Mutating a nanobody against a Listeria DUF7352 protein

The target is a DUF7352 domain-containing protein from Listeria, possibly just one domain of it.

Target sequence: MNLKIYKYPLAIKDSQVITLPAESTVLSIKNQHEVPVLYAAVNTACEIEGYVNIECRGTGQMLNGKEVTEITETLLFKNGNLVLHFFAQKFPQVVRPQIKNFEEENE

The site centres on the target's strand from Lys4 to Pro9, with Thr19 and the acidic Glu47 and Glu49 nearby. The binder is a nanobody, numbered sequentially rather than by an antibody scheme.

Starting sequence: QVQLQESGGGLVQPGGSLRLSCAASGTTFRFKVMGWYRQAPGKERELVASIFGNGITNYAESVEGRFTISRDNVKNTLYLQMNSLKPEDTAMYYCRDYNDDSWGQGTQVTVSS

All structures and binding changes here are computational predictions, not observations. Each mutant is made from, and compared with, the best design so far, called the incumbent. Mutated residues belong to the binder, and the residues they touch belong to the target.

1. What do Lys32Arg, Val33His and Tyr98Asn do together? In CDR1, Lys32 hydrogen-bonds to Tyr6 and Val33 rests on Pro9; in CDR3, Tyr98 covers Lys7 and Pro9. Prediction: The mutant binds more weakly and cannot be placed reliably. Putting polar groups against the nonpolar ring of Pro9 may be the cost.

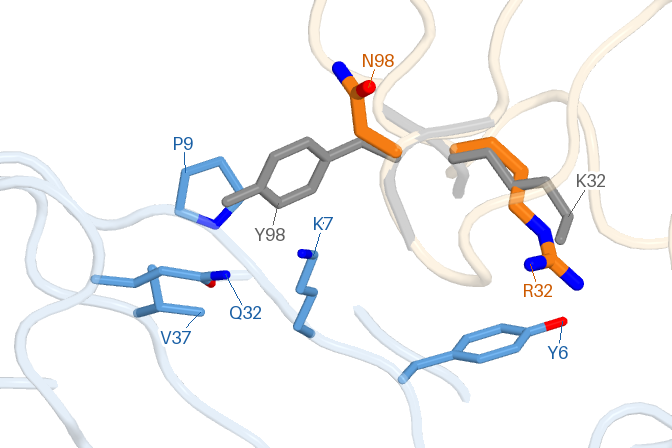
Tyr98Asn and Lys32Arg near the target's Tyr6, Lys7 and Pro9, with old side chains gray, new ones orange and target residues blue. In every panel, a dashed line is a polar contact in that particular model; the text goes by what most predictions agree on, which may be fewer bonds.

2. How does CDR3 respond to Asp100Leu and Asp101Thr? Asp100 lies against Tyr6, and Asp101 forms a salt bridge with Lys7. Prediction: The pair is deleterious, and the pose becomes uncertain. Two negative charges disappear beside a lysine-bearing strand, which probably matters.

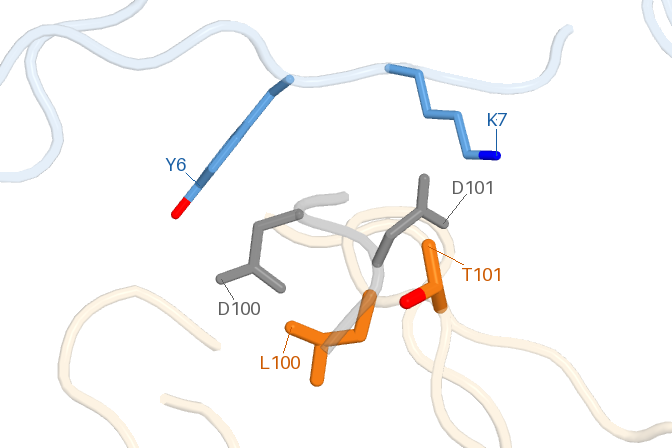
Asp101Thr and Asp100Leu beside the target's Tyr6 and Lys7.

3. What about Tyr98Leu with Asp101Glu? Both old residues meet Lys7, and Tyr98 also touches Pro9. Prediction: Binding is weaker, with no dependable pose. The charge survives, so the lost ring or the longer acid may be responsible.

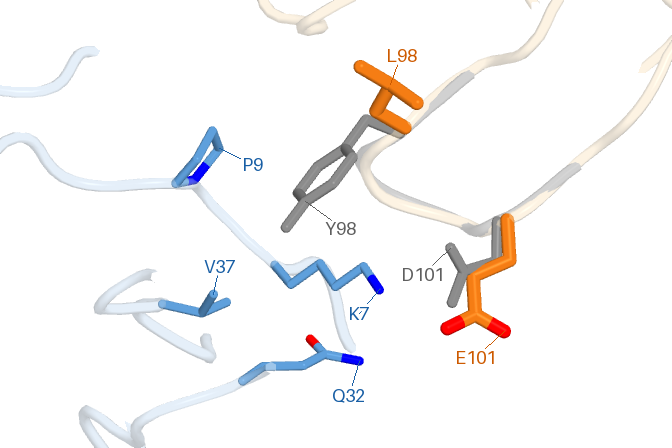
Tyr98Leu and Asp101Glu near the target's Lys7 and Pro9.

4. What follows from Thr28Trp and Arg96His? Thr28 in CDR1 only grazes Tyr6, Thr44 and Cys46, while the binder's Arg96 in CDR3 sits near the similarly charged Lys7. Prediction: This mutant binds more tightly and becomes the incumbent. Trp28 spreads over Leu20, Pro21 and Glu47 to Glu49 and hydrogen-bonds to the Cys46 backbone; His96 makes no lasting contact. Added packing, relieved repulsion or both could outweigh contacts lost by the binder's Arg30 and Phe31.

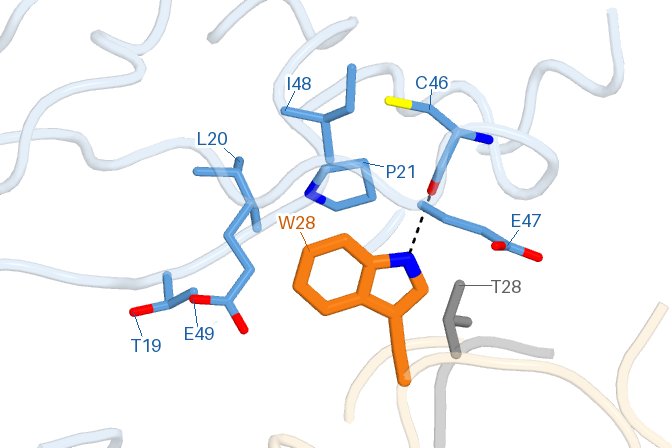
Thr28Trp among the target's Leu20, Pro21 and Cys46 to Glu49.

5. How do Lys32Arg, Tyr98Ser and Asp100Asn fare? Lys32 and Asp100 both meet Tyr6, and Tyr98 now spans Lys7, Tyr8 and Pro9. Prediction: They are strongly deleterious, leaving no trustworthy pose. Serine cannot cover what tyrosine does, though the other mutations may share the blame.

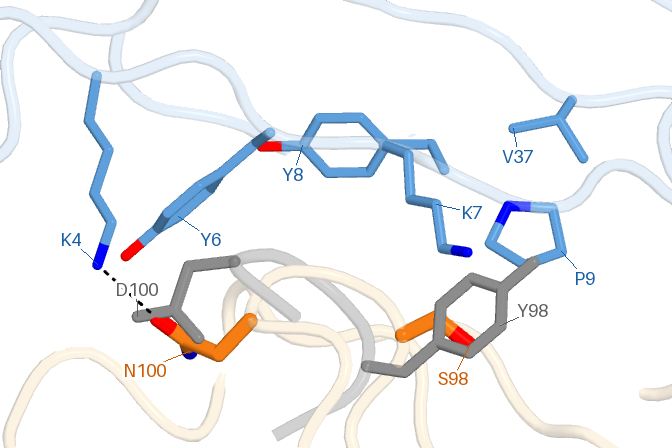
Tyr98Ser and Asp100Asn along the target's Lys4 and Tyr6 to Pro9.

6. What is the effect of Phe52Asn with Tyr98Phe? Phe52 in CDR2 leans on Glu105 in the target's tail, and Tyr98 lies along Lys7 to Pro9. Prediction: The mutant binds much more weakly and has no settled placement. One position loses a ring and the other only a hydroxyl, but their effects cannot be separated.

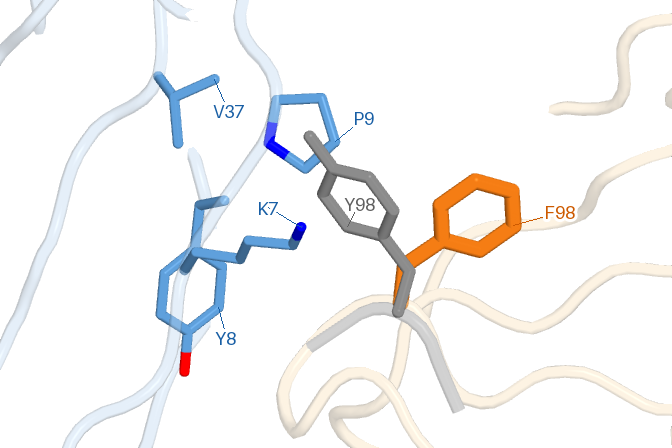
Tyr98Phe by the target's Lys7, Tyr8 and Pro9.

7. What happens with Trp28Tyr and Tyr98Ile? Trp28 occupies the patch around Pro21 and Glu47, while Tyr98 covers Lys7 to Pro9. Prediction: Binding is far weaker, and the complex is poorly defined. Branched isoleucine may be a poor substitute for a flat ring against the strand.

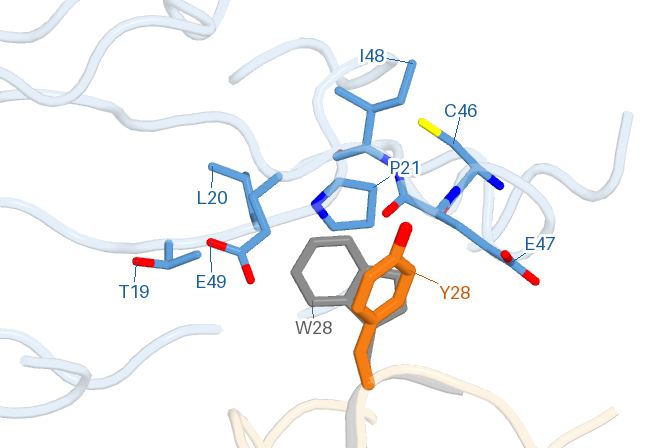
Trp28Tyr near the target's Leu20, Pro21 and Glu47.

8. Where do Gly53Arg and Asp100Glu lead? Gly53 in CDR2 has no regular partner, and Asp100 touches Tyr6. Prediction: The pair is beneficial and is carried forward. Arg53 hydrogen-bonds to Thr19 and forms a salt bridge with Glu105, despite nearing the target's own Arg96. Glu100, one carbon longer than aspartate, pairs with Lys4 and hydrogen-bonds to Tyr6. Matching charges at both places plausibly explains the gain.

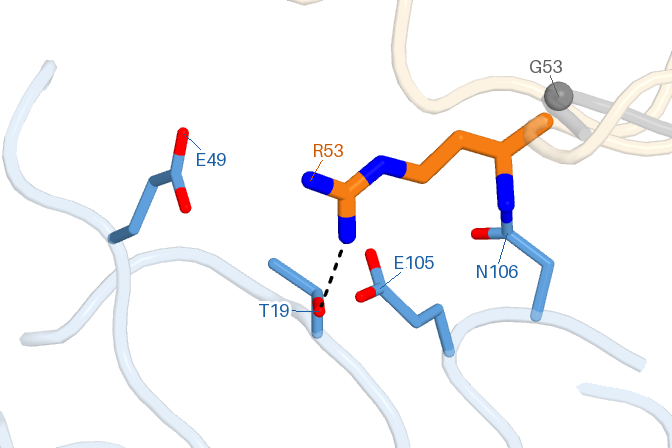
Gly53Arg with the target's Thr19, Glu49 and Glu105.

9. What comes of Val33Leu, Phe52Ile and Tyr98Phe? Val33 touches Pro9, Phe52 now meets Asn106 and Glu107, and Tyr98 covers Lys7 to Pro9. Prediction: This mutant binds more weakly. Leu33 stays on Pro9, but Ile52 only brushes the tail and Phe98 hardly reaches Lys7. The thinner packing suggests that even the hydroxyl of Tyr98 may help seat its ring.

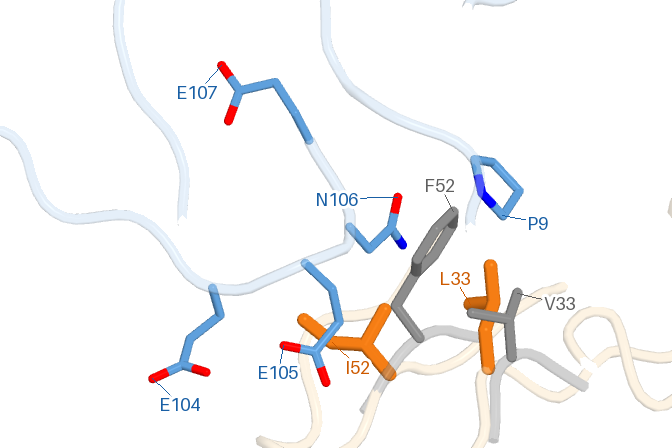
Phe52Ile and Val33Leu near the target's Pro9 and Glu104 to Glu107.

10. How does CDR1 take Trp28Thr, Phe31Arg and Val33Ile? Trp28 holds its broad patch, Phe31 lies on Thr19 and Glu49, and Val33 sits on Pro9. Prediction: Binding is tighter, making this the incumbent. Thr28 gives up the patch, but Arg31 forms salt bridges with Glu47 and Glu49 and hydrogen-bonds to the backbone of Cys46 and Glu47. Ile33 keeps Pro9. A positive charge on this acidic surface may more than replace the tryptophan.

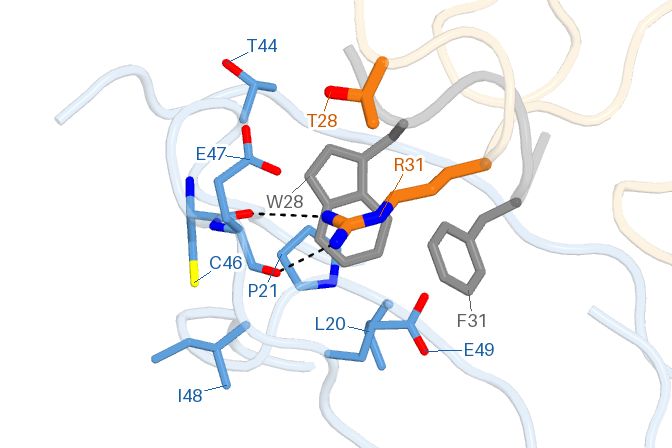
Trp28Thr and Phe31Arg beside the target's Cys46, Glu47 and Glu49.

11. What do Tyr98Phe, Asn99Glu and Asp101Asn do to CDR3? All three old residues contact Lys7; Asn99 bonds to its backbone through both main chain and side chain, and rests on Tyr6. Prediction: They are highly deleterious, with no reliable pose. Glutamate lacks the side-chain hydrogen-bond donor of asparagine, one of several possible causes.

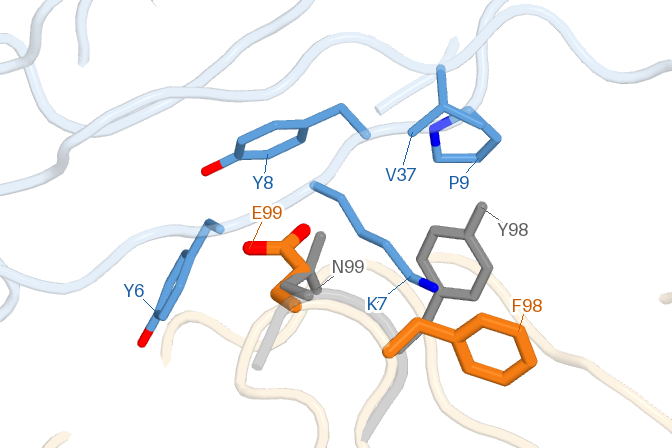
Tyr98Phe and Asn99Glu along the target's Tyr6 to Pro9.

12. What results from Arg53Phe and Glu100Asp? Arg53 now pairs with Glu49 and touches Thr19 and Glu107, while Glu100 engages Lys4 and Tyr6. Prediction: The mutant binds far more weakly. Phe53 just skims Asn106, and Asp100 retains only packing on Tyr6. The loss of two salt bridges is the likely reason.

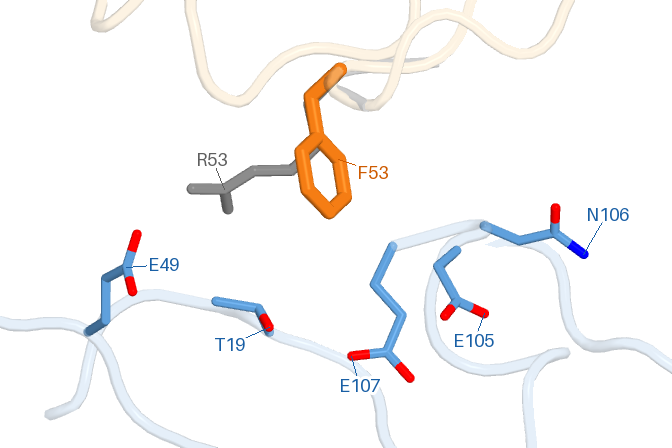
Arg53Phe near the target's Thr19, Glu49 and Asn106.

13. How do Arg31Lys, Ile33Tyr and Asn99Gln compare? Arg31 bridges Glu47 and Glu49, Ile33 touches Pro9, and Asn99 engages Tyr6 and the Lys7 backbone. Prediction: This mutant binds much more tightly and takes over as incumbent. Tyr33 packs against Tyr8, Pro9 and Ile18 and hydrogen-bonds to the Thr19 backbone. Gln99 keeps the main-chain bond to Lys7 and adds Tyr8. The binder shifts, bringing its framework Leu47 onto Val35 and its Phe52 onto Leu10, while its Lys32 leaves Tyr6 and Lys31 hardly meets the glutamates. Broader packing around Tyr8 and Pro9 probably outweighs those losses.

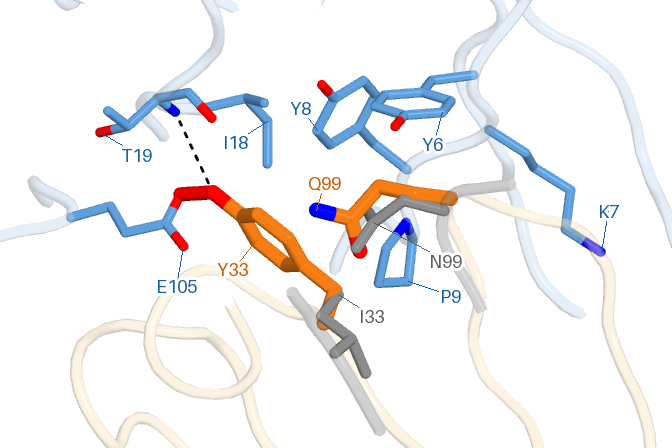
Asn99Gln and Ile33Tyr with the target's Tyr6 to Pro9, Ile18 and Thr19.

14. What about Tyr33Lys, Tyr98Thr and Asp101Glu? The two tyrosines share Pro9, and Asp101 forms a salt bridge with Lys7. Prediction: The combination is severely deleterious, and no pose is convincing. Removing both rings likely strips away much of the central packing.

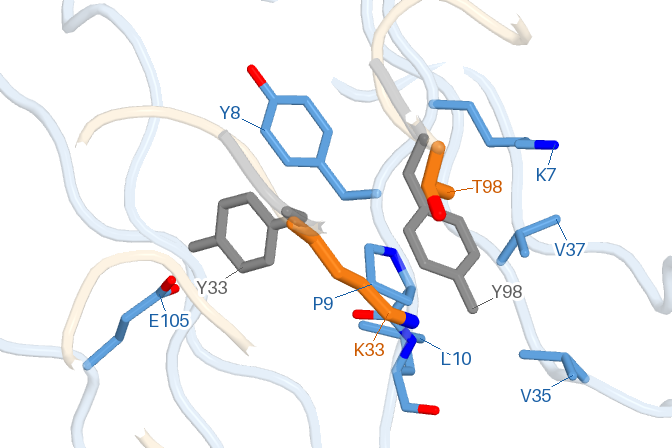
Tyr33Lys and Tyr98Thr around the target's Lys7, Tyr8 and Pro9.

15. What is the result of Glu100Gln and Asp101Gln? Glu100 pairs with Lys4 and bonds to Tyr6, and Asp101 pairs with Lys7. Prediction: Binding is much weaker, with the placement in doubt. Glutamine can hydrogen-bond but cannot form salt bridges, so charge appears important at one or both positions.

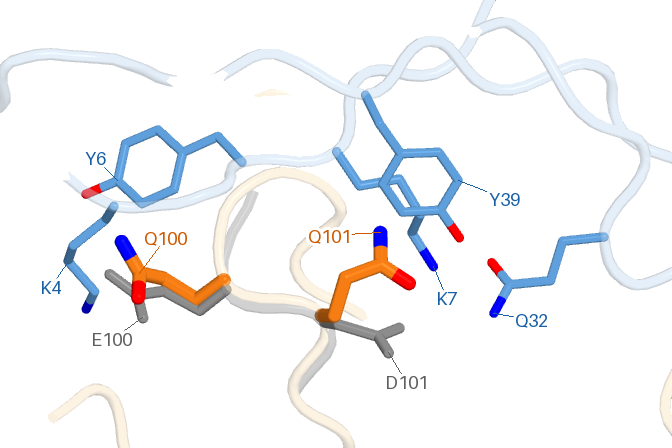
Asp101Gln and Glu100Gln facing the target's Lys4, Tyr6 and Lys7.

16. How do Arg53Tyr, Ile56Glu and Gln99Asp perform? Arg53 pairs with Glu49 and touches Thr19 and Glu105, Ile56 in CDR2 grazes Glu104, and Gln99 lies along Tyr6 to Tyr8. Prediction: The mutant binds far more weakly and cannot be positioned with confidence. CDR2 loses a positive charge and gains a negative one beside target glutamates, which may cause repulsion.

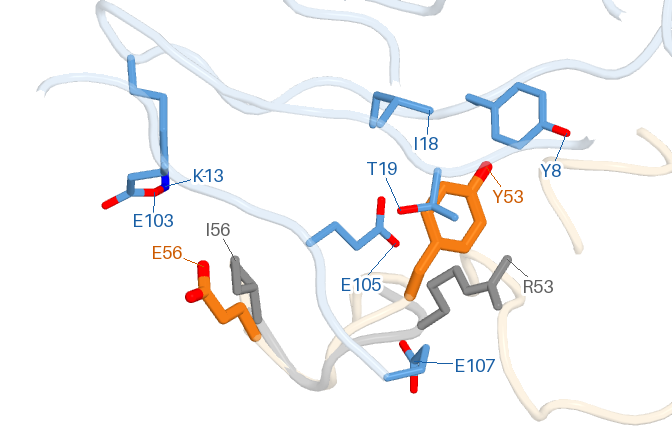
Arg53Tyr and Ile56Glu near the target's Thr19, Glu103 and Glu105.

17. What do Arg53Leu and Asn58Phe bring to CDR2? Arg53 holds Glu49, whereas Asn58 scarcely reaches Ala11. Prediction: They are strongly deleterious, and the pose is unresolved. Leucine cannot pair with glutamate, although the new phenylalanine could also interfere.

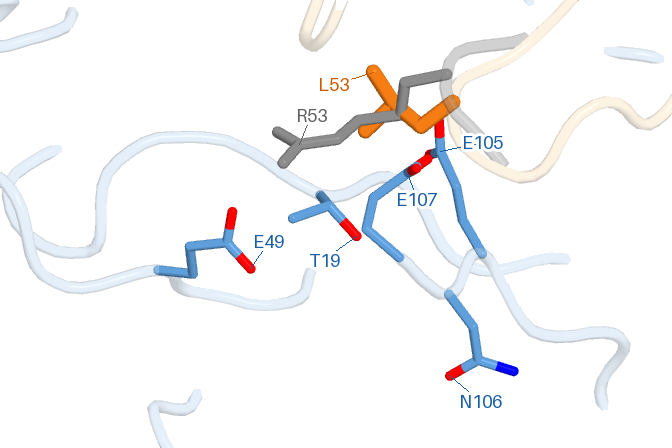
Arg53Leu by the target's Thr19, Glu49 and Glu105.

18. What happens with Arg53Gly and Gln99Asn, both starting residues? Arg53 contacts Thr19, Glu49 and Glu105, and Gln99 meets Tyr6, Tyr8 and the Lys7 backbone. Prediction: Binding is much weaker. Gly53 has no stable partner, and Asn99 trades Tyr8 for an extra bond to the Lys7 backbone. The binder moves, restoring its Lys32 to Tyr6 but losing the Tyr33 bond to Thr19 and the Leu47 contact with Val35. Arg53, Gln99 or both seem to support the incumbent's pose.

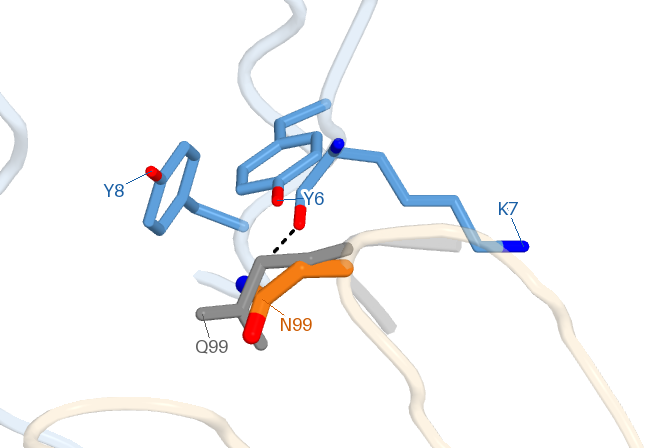
Gln99Asn against the target's Tyr6, Lys7 and Tyr8.

The best design overall is mutant 13, predicted to bind much more tightly than the start, with a confidently modelled interface. It carries Phe31Lys, Val33Tyr, Gly53Arg, Arg96His, Asn99Gln and Asp100Glu.

Final sequence: QVQLQESGGGLVQPGGSLRLSCAASGTTFRKKYMGWYRQAPGKERELVASIFRNGITNYAESVEGRFTISRDNVKNTLYLQMNSLKPEDTAMYYCHDYQEDSWGQGTQVTVSS

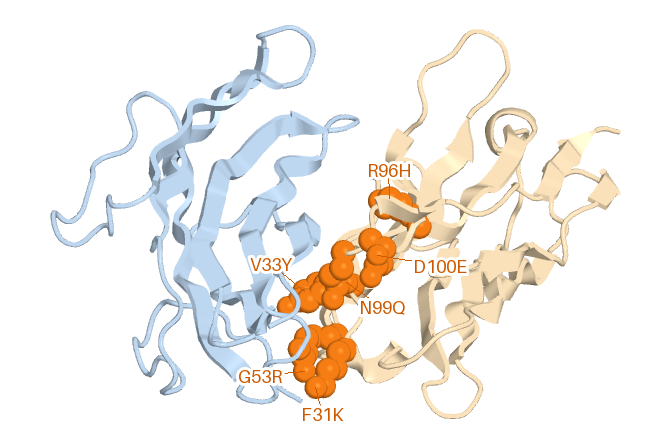
The final complex, with the target pale blue, the binder pale orange and side chains that differ from the start as orange spheres.

What does this target want from a binder? The predictions favor aromatic packing around the target's Pro9, supplied by the binder's Tyr33, Phe52 and Tyr98. Along the strand, they favor Gln99 lying on Tyr6 and Tyr8 with its main chain bonded to Lys7, Glu100 reaching Lys4, and Asp101 pairing with Lys7. The binder's His96 also hydrogen-bonds to Lys7, where arginine brought a like charge. On the acidic side, they favor Arg53 against Thr19, Glu49 and Glu105. The binder's framework adds Tyr37 and Leu47 on Val35, and Trp103 on the target's His33.

The predictions argue against replacing the binder's Tyr98, even with phenylalanine, shrinking Phe52, removing the charge of Arg53, or neutralizing the acids at 100 and 101. Because every mutant combines mutations, these preferences are inferred from patterns rather than isolated one by one.